# Mutating a minibinder against a Prevotellaceae START-like protein

The target was a START-like domain-containing protein from Prevotellaceae, and the sequence used may represent just one of its domains.

Target sequence: MSKQQVLIERELQSNSKDRIWSIISDTDKLSRWIADEIQEEGKKLHFIWGDLQSSHDSRMATIAKKVKYHYIRLKWTDEEDPNAFLELRMEKSSISDNYVLFITDFAEPDDIDTMEDLWADNLDRLHQFSGL

Starting minibinder, 94 residues: NRRRRRRRRLRRLRRRLRRYLRYFRAFLREYSDLDDDDIDSLDDDELLEAVLDILASMDSDDEEDRALRRFMLYLLYQYRRTRRILDRLEEEEQ

Structure prediction before any mutation:
Amino acid sequence: MSKQQVLIERELQSNSKDRIWSIISDTDKLSRWIADEIQEEGKKLHFIWGDLQSSHDSRMATIAKKVKYHYIRLKWTDEEDPNAFLELRMEKSSISDNYVLFITDFAEPDDIDTMEDLWADNLDRLHQFSGL
Amino acid sequence: NRRRRRRRRLRRLRRRLRRYLRYFRAFLREYSDLDDDDIDSLDDDELLEAVLDILASMDSDDEEDRALRRFMLYLLYQYRRTRRILDRLEEEEQ
């Protein structure tokens, strides 16, 4: 059974391409909203949820592509579906002049609701630390 | 050897699931009114339901409690994903 693409969109309250790019591409910034800690080694990112000294879980991703001011695409190393990836993409709205964040992720049909809840929580964290 | 690699993968997945279940039980011990006997009597599905019920009722101004809720939601997602992979692999042994 193949995973389904899940697209999540959020208009961000900024027209600054440098600010939005840093939010989606800078490991220190990413660790403020999509995980609890991210450790970078070359093209690999070690995502950690929880606390390393107690209860935690982790996942490793490889940076598959990074196009400045446009998107970063990651592949989880434990992913078995070759078509699945995680992508954070920024595009300027022609209507509002603000940036819209597009998140593309992949889930089995039964997991889509939980994945959307997790991304909604991540975006709430993004807003809380950055005002976006 | 493919059979050996497959057996190692099954063992890893089983260990991961046991770890998640251990975290769920620890969560219930701290955040529910259930005692140890009640928690020990829950099967895996009942255990997940109990965790979900508590997470659905959590509303906190405290950053630490919000972080815990995020982590537990993530673990539930990972448990379900890992369970499906394991179930598929075990069916293939038939």
């Amino acid at each position: 059974m193949s995973k389904q693409q899940v697209l999540i969109e959020r208009e961000l309250q900024s027209n600054s391409k440098d600010r939005i790019w840093s939010i989606i591409s800078d490991t220190d910034k990413l660790s403020r909203w999509i995980a609890d800690e991210i450790q970078e080694e070359g093209k690999k990112l070690h995502f950690i949820w929880g606390d390393l000294q107690s209860s935690h879980d982790s996942r490793m991703a490889t940076i598959a592509k990074k196009v400045k001011y446009h998107y970063i695409r990651l592949k989880w190393t434990d992913e078995e579906d070759p078509n699945a990836f995680l992508e954070l993409r920024m595009e300027k709205s022609s209507i509002s002049d603000n940036y819209v964040l597009f998140i593309t992720d992949f889930a089995e049909p039964d997991d889509i609701d939980t994945m959307e809840d997790l991304w909604a929580d991540n975006l709430d964290r993004l807003h809380q630390f950055s005002g976006l | 050897n493919r059979r050996r690699r497959r057996r190692r993968r099954l063992r890893r997945l089983r260990r991961r699931l046991r770890r998640y279940l251990r975290y769920f039980r620890a969560f219930l011990r701290e955040y529910s009114d259930l005692d140890d006997d009640d928690i020990d009597s829950l099967d895996d599905d009942e255990l997940l339901e109990a965790v979900l019920d508590i997470l659905a009722s959590m509303d906190s101004d405290d950053e630490e409690d919000r972080a815990l809720r995020r982590f537990m939601l993530y673990l539930l997602y990972q448990y379900r994903r890992t369970r499906r992979i394991l179930d598929r692999l075990e069916e293939e042994e038939q």

The site spanned a helical stretch of the target from D110 to Q128, strands bearing W49, H56, D57, R59 and E108, and loops bearing G50, S55, D78 and E80. The binder faced it with helices 1 and 4.

All structures, and all judgments of whether binding rose, fell or held, were computed rather than measured. Each mutant was built on and compared with the best design so far, called the reference. Mutations always refer to the binder.

## Mutant 1

For F71Y with R80P, the prediction was binding greatly weakened relative to the reference. On helix 4, F71 had packed against target W49, G50, S55 and H56, while R80 had bonded to the backbone of target D110 and paired with target D111. The mutant had no reliable pose. Proline probably disturbed the helix besides removing a charge, but the added hydroxyl at 71 may also have mattered.

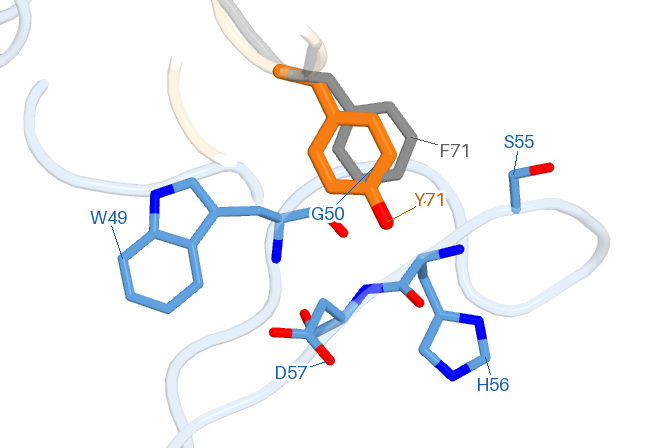
F71Y beside target W49, G50, S55, H56 and D57, with the mutant overlaid on the reference pose, the old side chain gray, the new one orange and target residues blue. Here and below, any dashes link polar atoms that lie close in one sampled model; only those that persist from model to model count as bonds in the text.

## Mutant 2

The model estimated that Y74H with Q78M sharply diminished binding. Y74, on helix 4, had rested against target W49 and D57 and hydrogen-bonded to the latter; Q78, a turn along, had only grazed target D57 and R59. The mutant could not be placed with confidence, so neither substitution could be singled out.

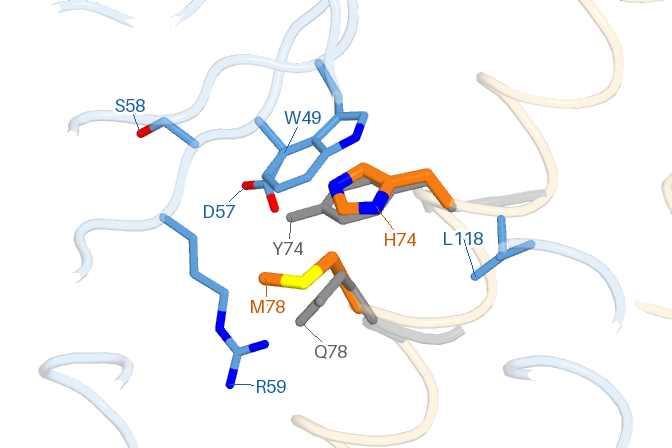
Y74H and Q78M overlaid on the reference pose, near target W49, D57 and R59.

## Mutant 3

The predicted change in binding for F71Y with R81K was a large decrease. Binder R81 had formed a salt bridge with target D78 while lying against the like-charged target R59. Lysine kept the charge, yet no dependable pose emerged. F71Y was shared with mutant 1, which cast suspicion on the hydroxyl, although it was never tested alone.

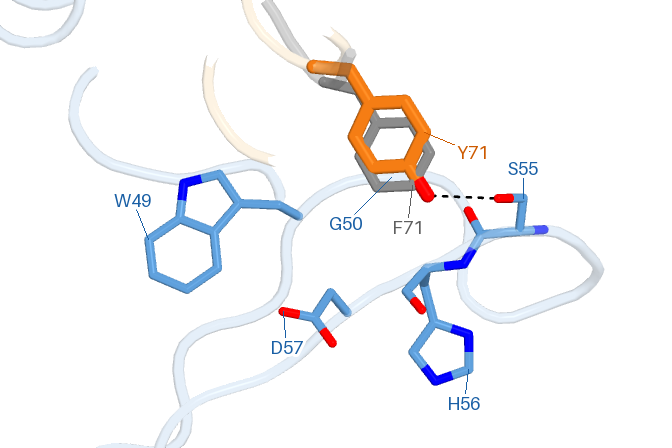
F71Y beside target W49, G50, S55, H56 and D57.

## Mutant 4

In the Y77S mutant, the interaction with the target was predicted to be much weaker. Y77 had reached from helix 4 onto D111, M115 and L118 of the target helix. With serine the placement became uncertain, presumably because so short a side chain could not cover the greasy methionine and leucine.

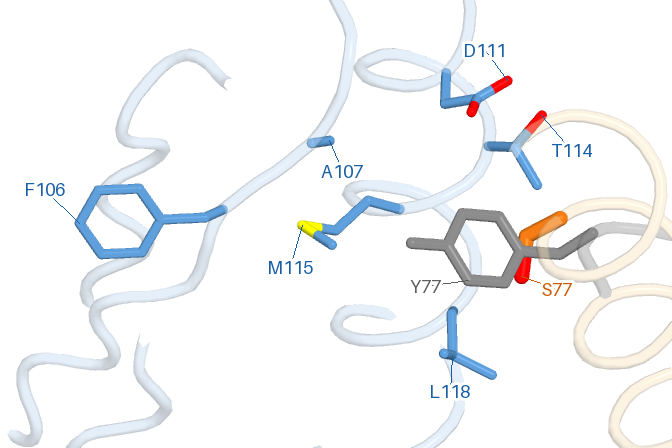
Y77S facing target D111, T114, M115 and L118.

## Mutant 5

R9H with R84N was scored by the prediction as far weaker than the reference. R9, on helix 1, had paired with target E80, and R84, on helix 4, had lain against target E108 and paired with target D111. The model found no convincing pose. Losing two positive charges opposite an acidic surface was a plausible cause, though their shares could not be separated here.

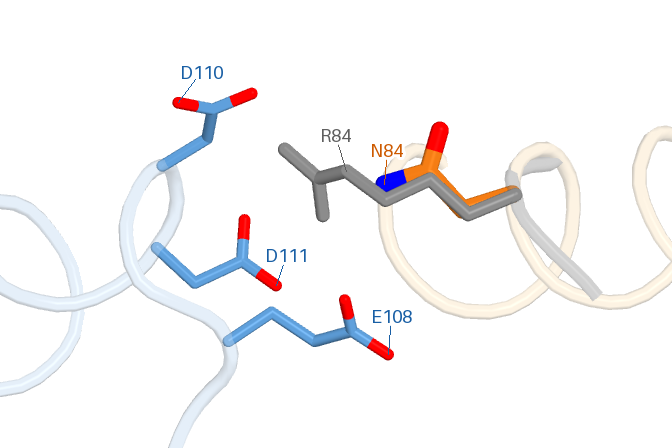
R84N overlaid on the reference pose, near target E108, D110 and D111.

## Mutant 6

The model estimated that Y77N cut binding severely. Like serine, asparagine left the complex without a trustworthy pose. Two small polar replacements now suggested that target M115 and L118 needed the broad, largely nonpolar face of the ring.

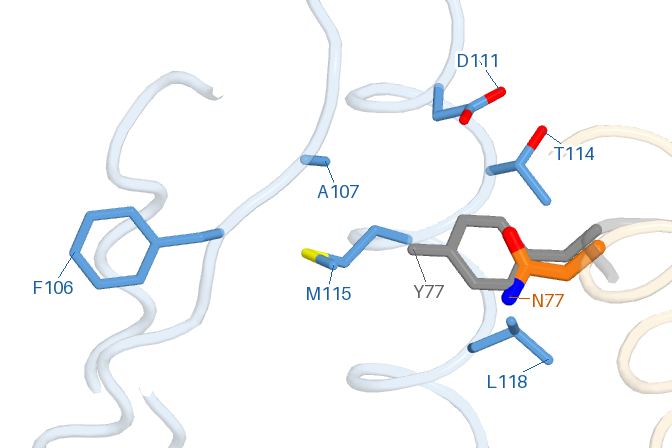
Y77N overlaid on the reference pose, facing target D111, T114, M115 and L118.

## Mutant 7

For R19I with Q78R, the computed change was a steep drop in binding. R19, on helix 1, had hydrogen-bonded to the backbone of target H56 and formed a salt bridge with target D57. Isoleucine could do neither, and arginine at 78 would have put a positive charge near target R59. Either might explain why no pose was well supported.

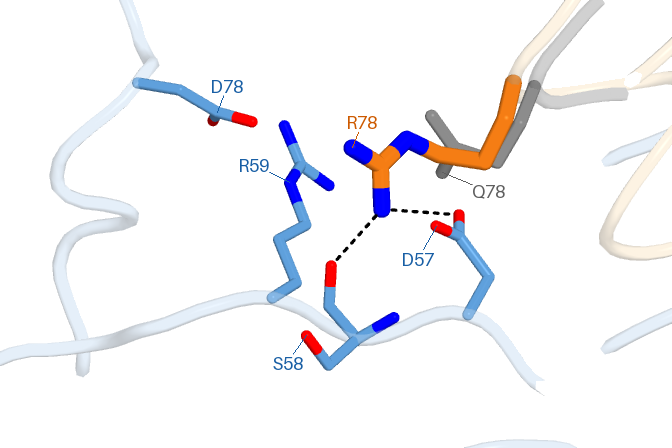
Q78R near target D57, S58, R59 and D78.

## Mutant 8

In the L75G mutant, the predicted interaction was weakened. L75 had only brushed target D57, and glycine made no lasting contact. However, the hydrogen bonds from binder R19 to the target H56 backbone and from binder Y74 to target D57 both disappeared. Glycine may have loosened helix 4 or the packing that positioned those side chains.

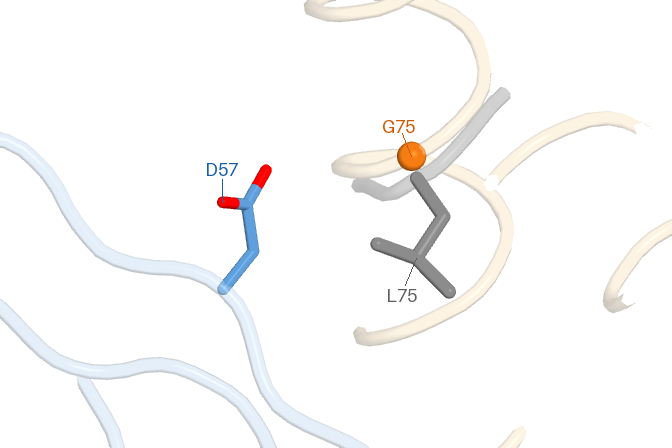
L75G near target D57.

## Mutant 9

Y74R gave a prediction of greatly weakened binding relative to the reference. Arginine might in principle have paired with target D57, but the mutant had no credible pose. A long, flexible, charged side chain was apparently a poor substitute for a ring that both lay against target W49 and bonded to D57.

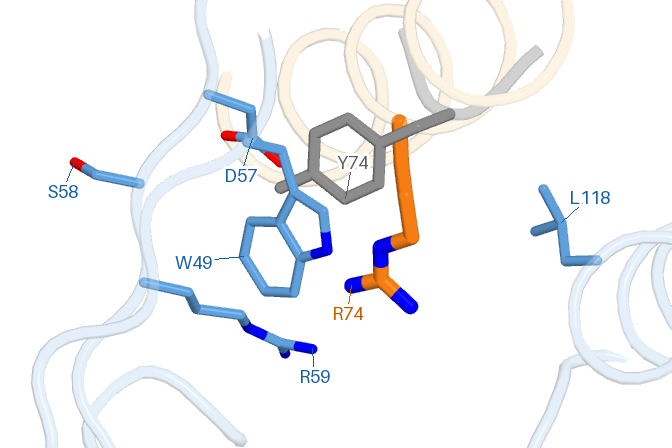
Y74R near target W49, D57 and R59.

## Mutant 10

The model estimated that R9K with F71K strongly diminished binding, and it could not settle on a pose. Lysine at 9 retained the charge that had paired with target E80. Lysine at 71 put a charge where a ring had met target W49 and G50, making it the likelier culprit, though this pair could not prove that.

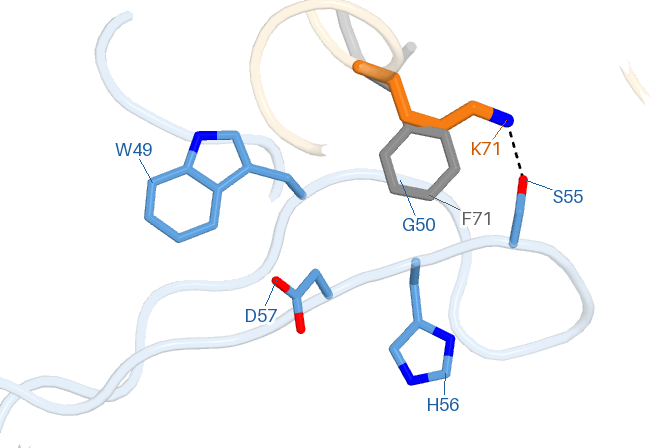
F71K beside target W49, G50, S55, H56 and D57.

## Mutant 11

The predicted change in binding for F71T was a decrease. Threonine just grazed target G50 and S55, giving up the packing on W49 and H56. The same binder R19 and Y74 hydrogen bonds were lost as with L75G, suggesting that the phenyl ring also helped seat the neighboring polar contacts.

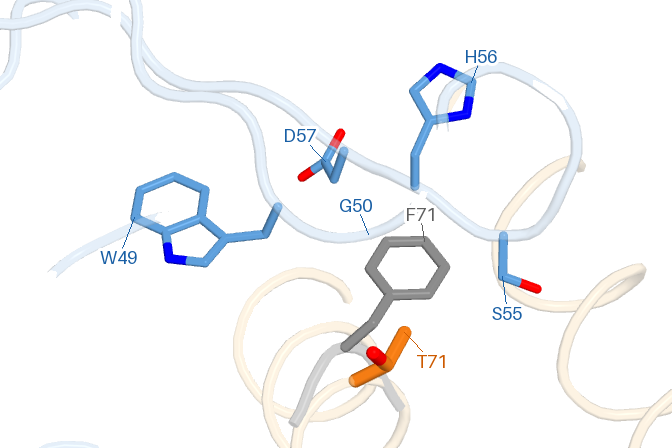
F71T beside target W49, G50, S55, H56 and D57.

## Mutant 12

In the mutant carrying L75Y and R80T, the modelled interaction was far weaker. Threonine could not reproduce the arginine's salt bridge to target D111, and tyrosine added bulk at a position that had only skimmed target D57. With no reliable pose, the cause remained unresolved.

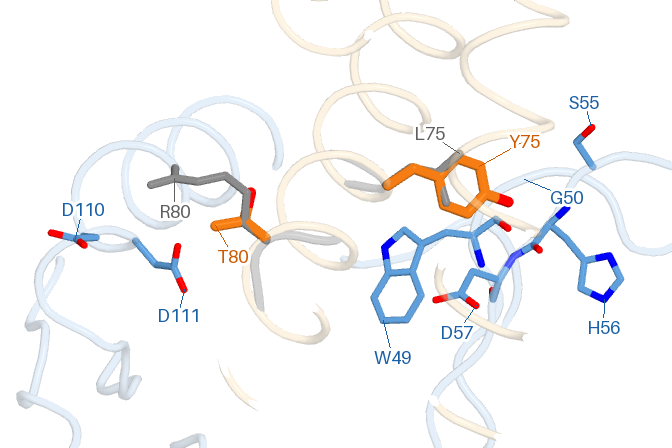
R80T and L75Y overlaid on the reference pose, with target residues including W49, D57, D110 and D111.

## Mutant 13

For F71N, the prediction was weaker binding than the reference. Asparagine kept only a glancing contact with target G50, and binder Y74 again lost its hydrogen bond to target D57. A new salt bridge from binder R84 to target D110 evidently did not compensate. As with threonine, a small polar group seemed unable to fill the ring's place.

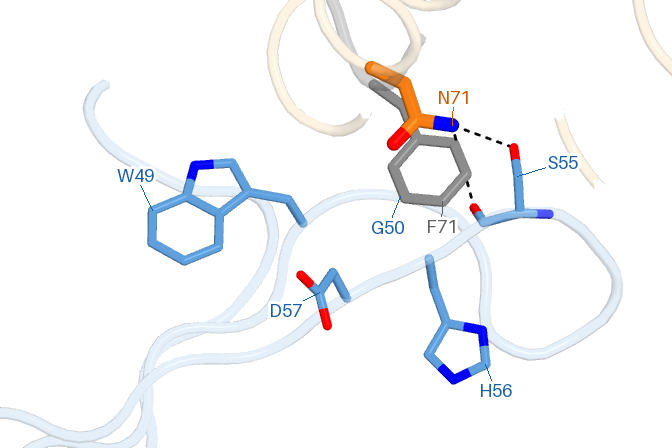
F71N beside target W49, G50, S55, H56 and D57.

## Mutant 14

The model estimated that R9Y left binding about the same. The salt bridge to target E80 gave way to a faint touch, while binder R80 gained packing against target D110. The charge at 9 thus appeared dispensable, which pointed toward R84N and F71K as the costlier changes in mutants 5 and 10.

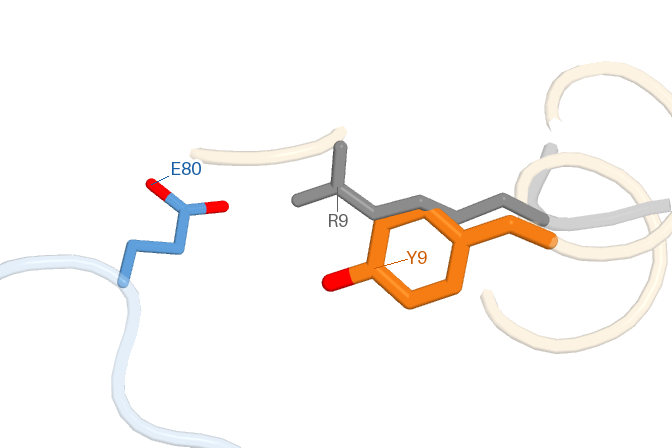
R9Y near target E80.

## Mutant 15

The computed change for R19H with Y23H, both on helix 1, was a decrease in binding. H23 kept the tyrosine's packing on target S55 and added a hydrogen bond, but H19 scarcely reached target H56 and D57, to which arginine had bonded. Elsewhere, binder L75 settled against target D57 and binder R80 lost its salt bridge to target D111. The lost arginine contacts probably outweighed the gains, though neither mutation was isolated.

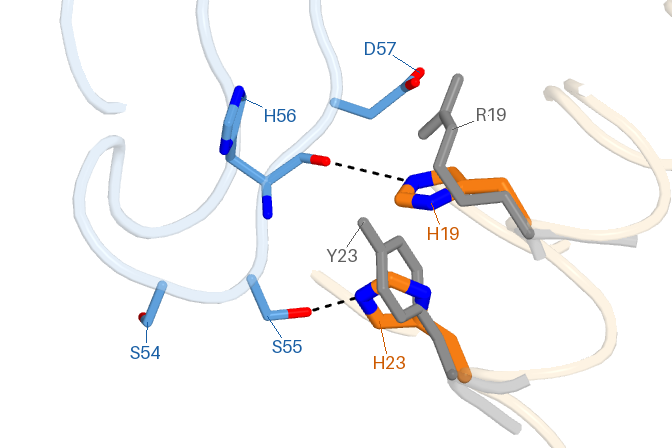
Y23H and R19H near target S54, S55, H56 and D57.

## Mutant 16

In the mutant carrying Q78M and I85H, the predicted interaction was strengthened. M78 packed against target R59, which glutamine had only grazed; methionine is well suited to lie along an arginine's aliphatic stem. Farther along helix 4, H85 packed against and hydrogen-bonded to target E80, where isoleucine had made no stable contact.

Binder R16 also gained a salt bridge to target D57 and a bond to the target S58 backbone, while binder R9 let go of target E80 and binder R81 came near the like-charged target K3. The credit could not be divided, and both mutations were carried into the new reference.

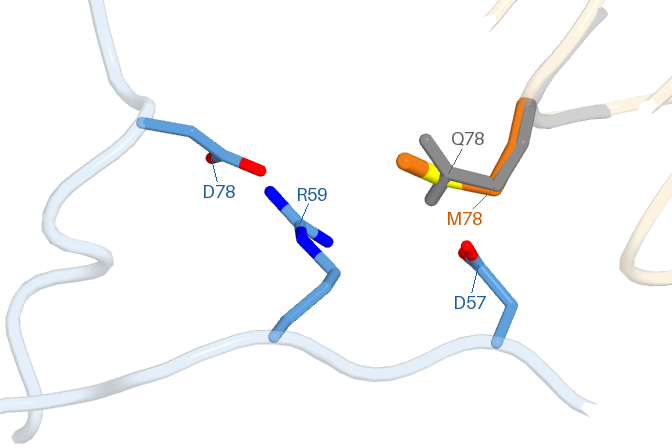
Q78M near target D57, R59 and D78.

## Mutant 17

For L76Y, the prediction was improved binding relative to that reference. Leucine, on helix 4, had made no consistent target contact, and tyrosine only brushed target T114. Binder L73 gained packing on T114 and binder R81 on target D78, while binder R84 lost a salt bridge to target E108. The ring may have adjusted the seating of the helix, since its own contact hardly explained the gain. L76Y joined the reference.

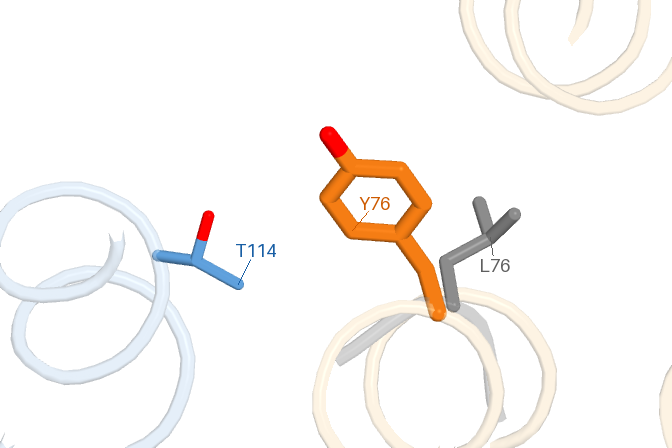
L76Y near target T114.

## Mutant 18

The model estimated that F24S did not appreciably change binding. Neither side chain at this helix 1 position made steady contact with the target, consistent with its lying outside the interface. The reference kept F24.

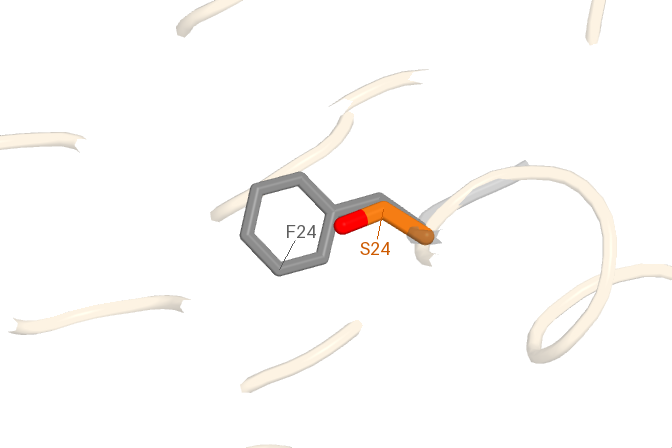
F24S, with no target residue close enough to be drawn.

## Mutant 19

The predicted change for R16K with Y74H was essentially none. K16 lost the arginine's salt bridge and only skimmed target D57 and D78. H74 preserved both the packing on target W49 and D57 and the hydrogen bond to D57. Binder L75 gained packing on target D57, and binder R81 lost its packing on target D78.

Histidine could therefore stand in for tyrosine here, although Y74H and Q78M together had fared badly in mutant 2. The intervening I85H and L76Y may have supplied support, but the contacts did not establish why. Neither R16K nor Y74H was retained.

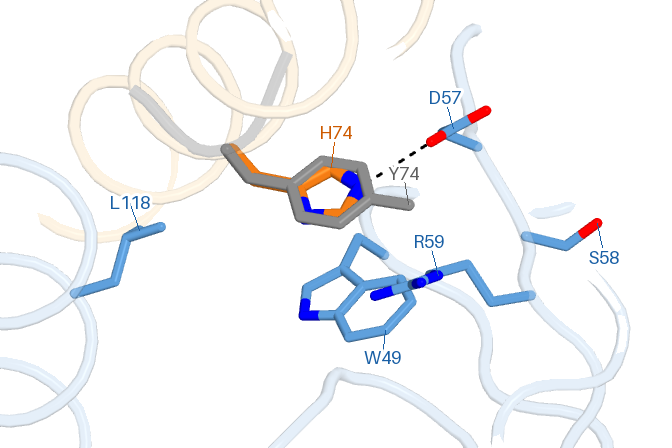
Y74H near target W49, D57 and R59.

## What the target favored

The best design was mutant 17, carrying L76Y, Q78M and I85H. Its modelled interface was confident, and its predicted binding was far better than that of the starting design.

Final sequence: NRRRRRRRRLRRLRRRLRRYLRYFRAFLREYSDLDDDDIDSLDDDELLEAVLDILASMDSDDEEDRALRRFMLYLYYMYRRTRRHLDRLEEEEQ

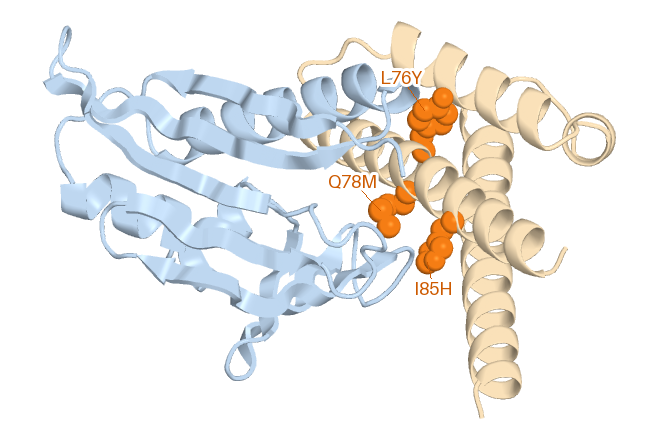
The final complex, with the target pale blue, the binder pale orange and side chains that differ from the start shown as orange spheres.

The predictions favored a core of rings on binder helix 4: phenylalanine at 71 against target W49, G50, S55 and H56; a hydrogen-bonding ring at 74 between target W49 and D57; and tyrosine at 77 over target M115 and L118. At 74, tyrosine was the safer choice, since histidine was tolerated only in the later background. Around this core, they favored methionine at 78 against target R59 together with histidine at 85 against target E80, and tyrosine at 76 near target T114.

The acidic surroundings appeared to suit arginines, with binder R19 at target D57, binder R80 and R84 at target D111, and binder R81 at target D78, although these were only changed in double mutants. Binder positions 9 and 24 each tolerated a very different side chain. The predictions argued against small polar residues at 71 or 77, arginine at 74 and glycine at 75, and more tentatively against tyrosine or lysine at 71 and proline within helix 4.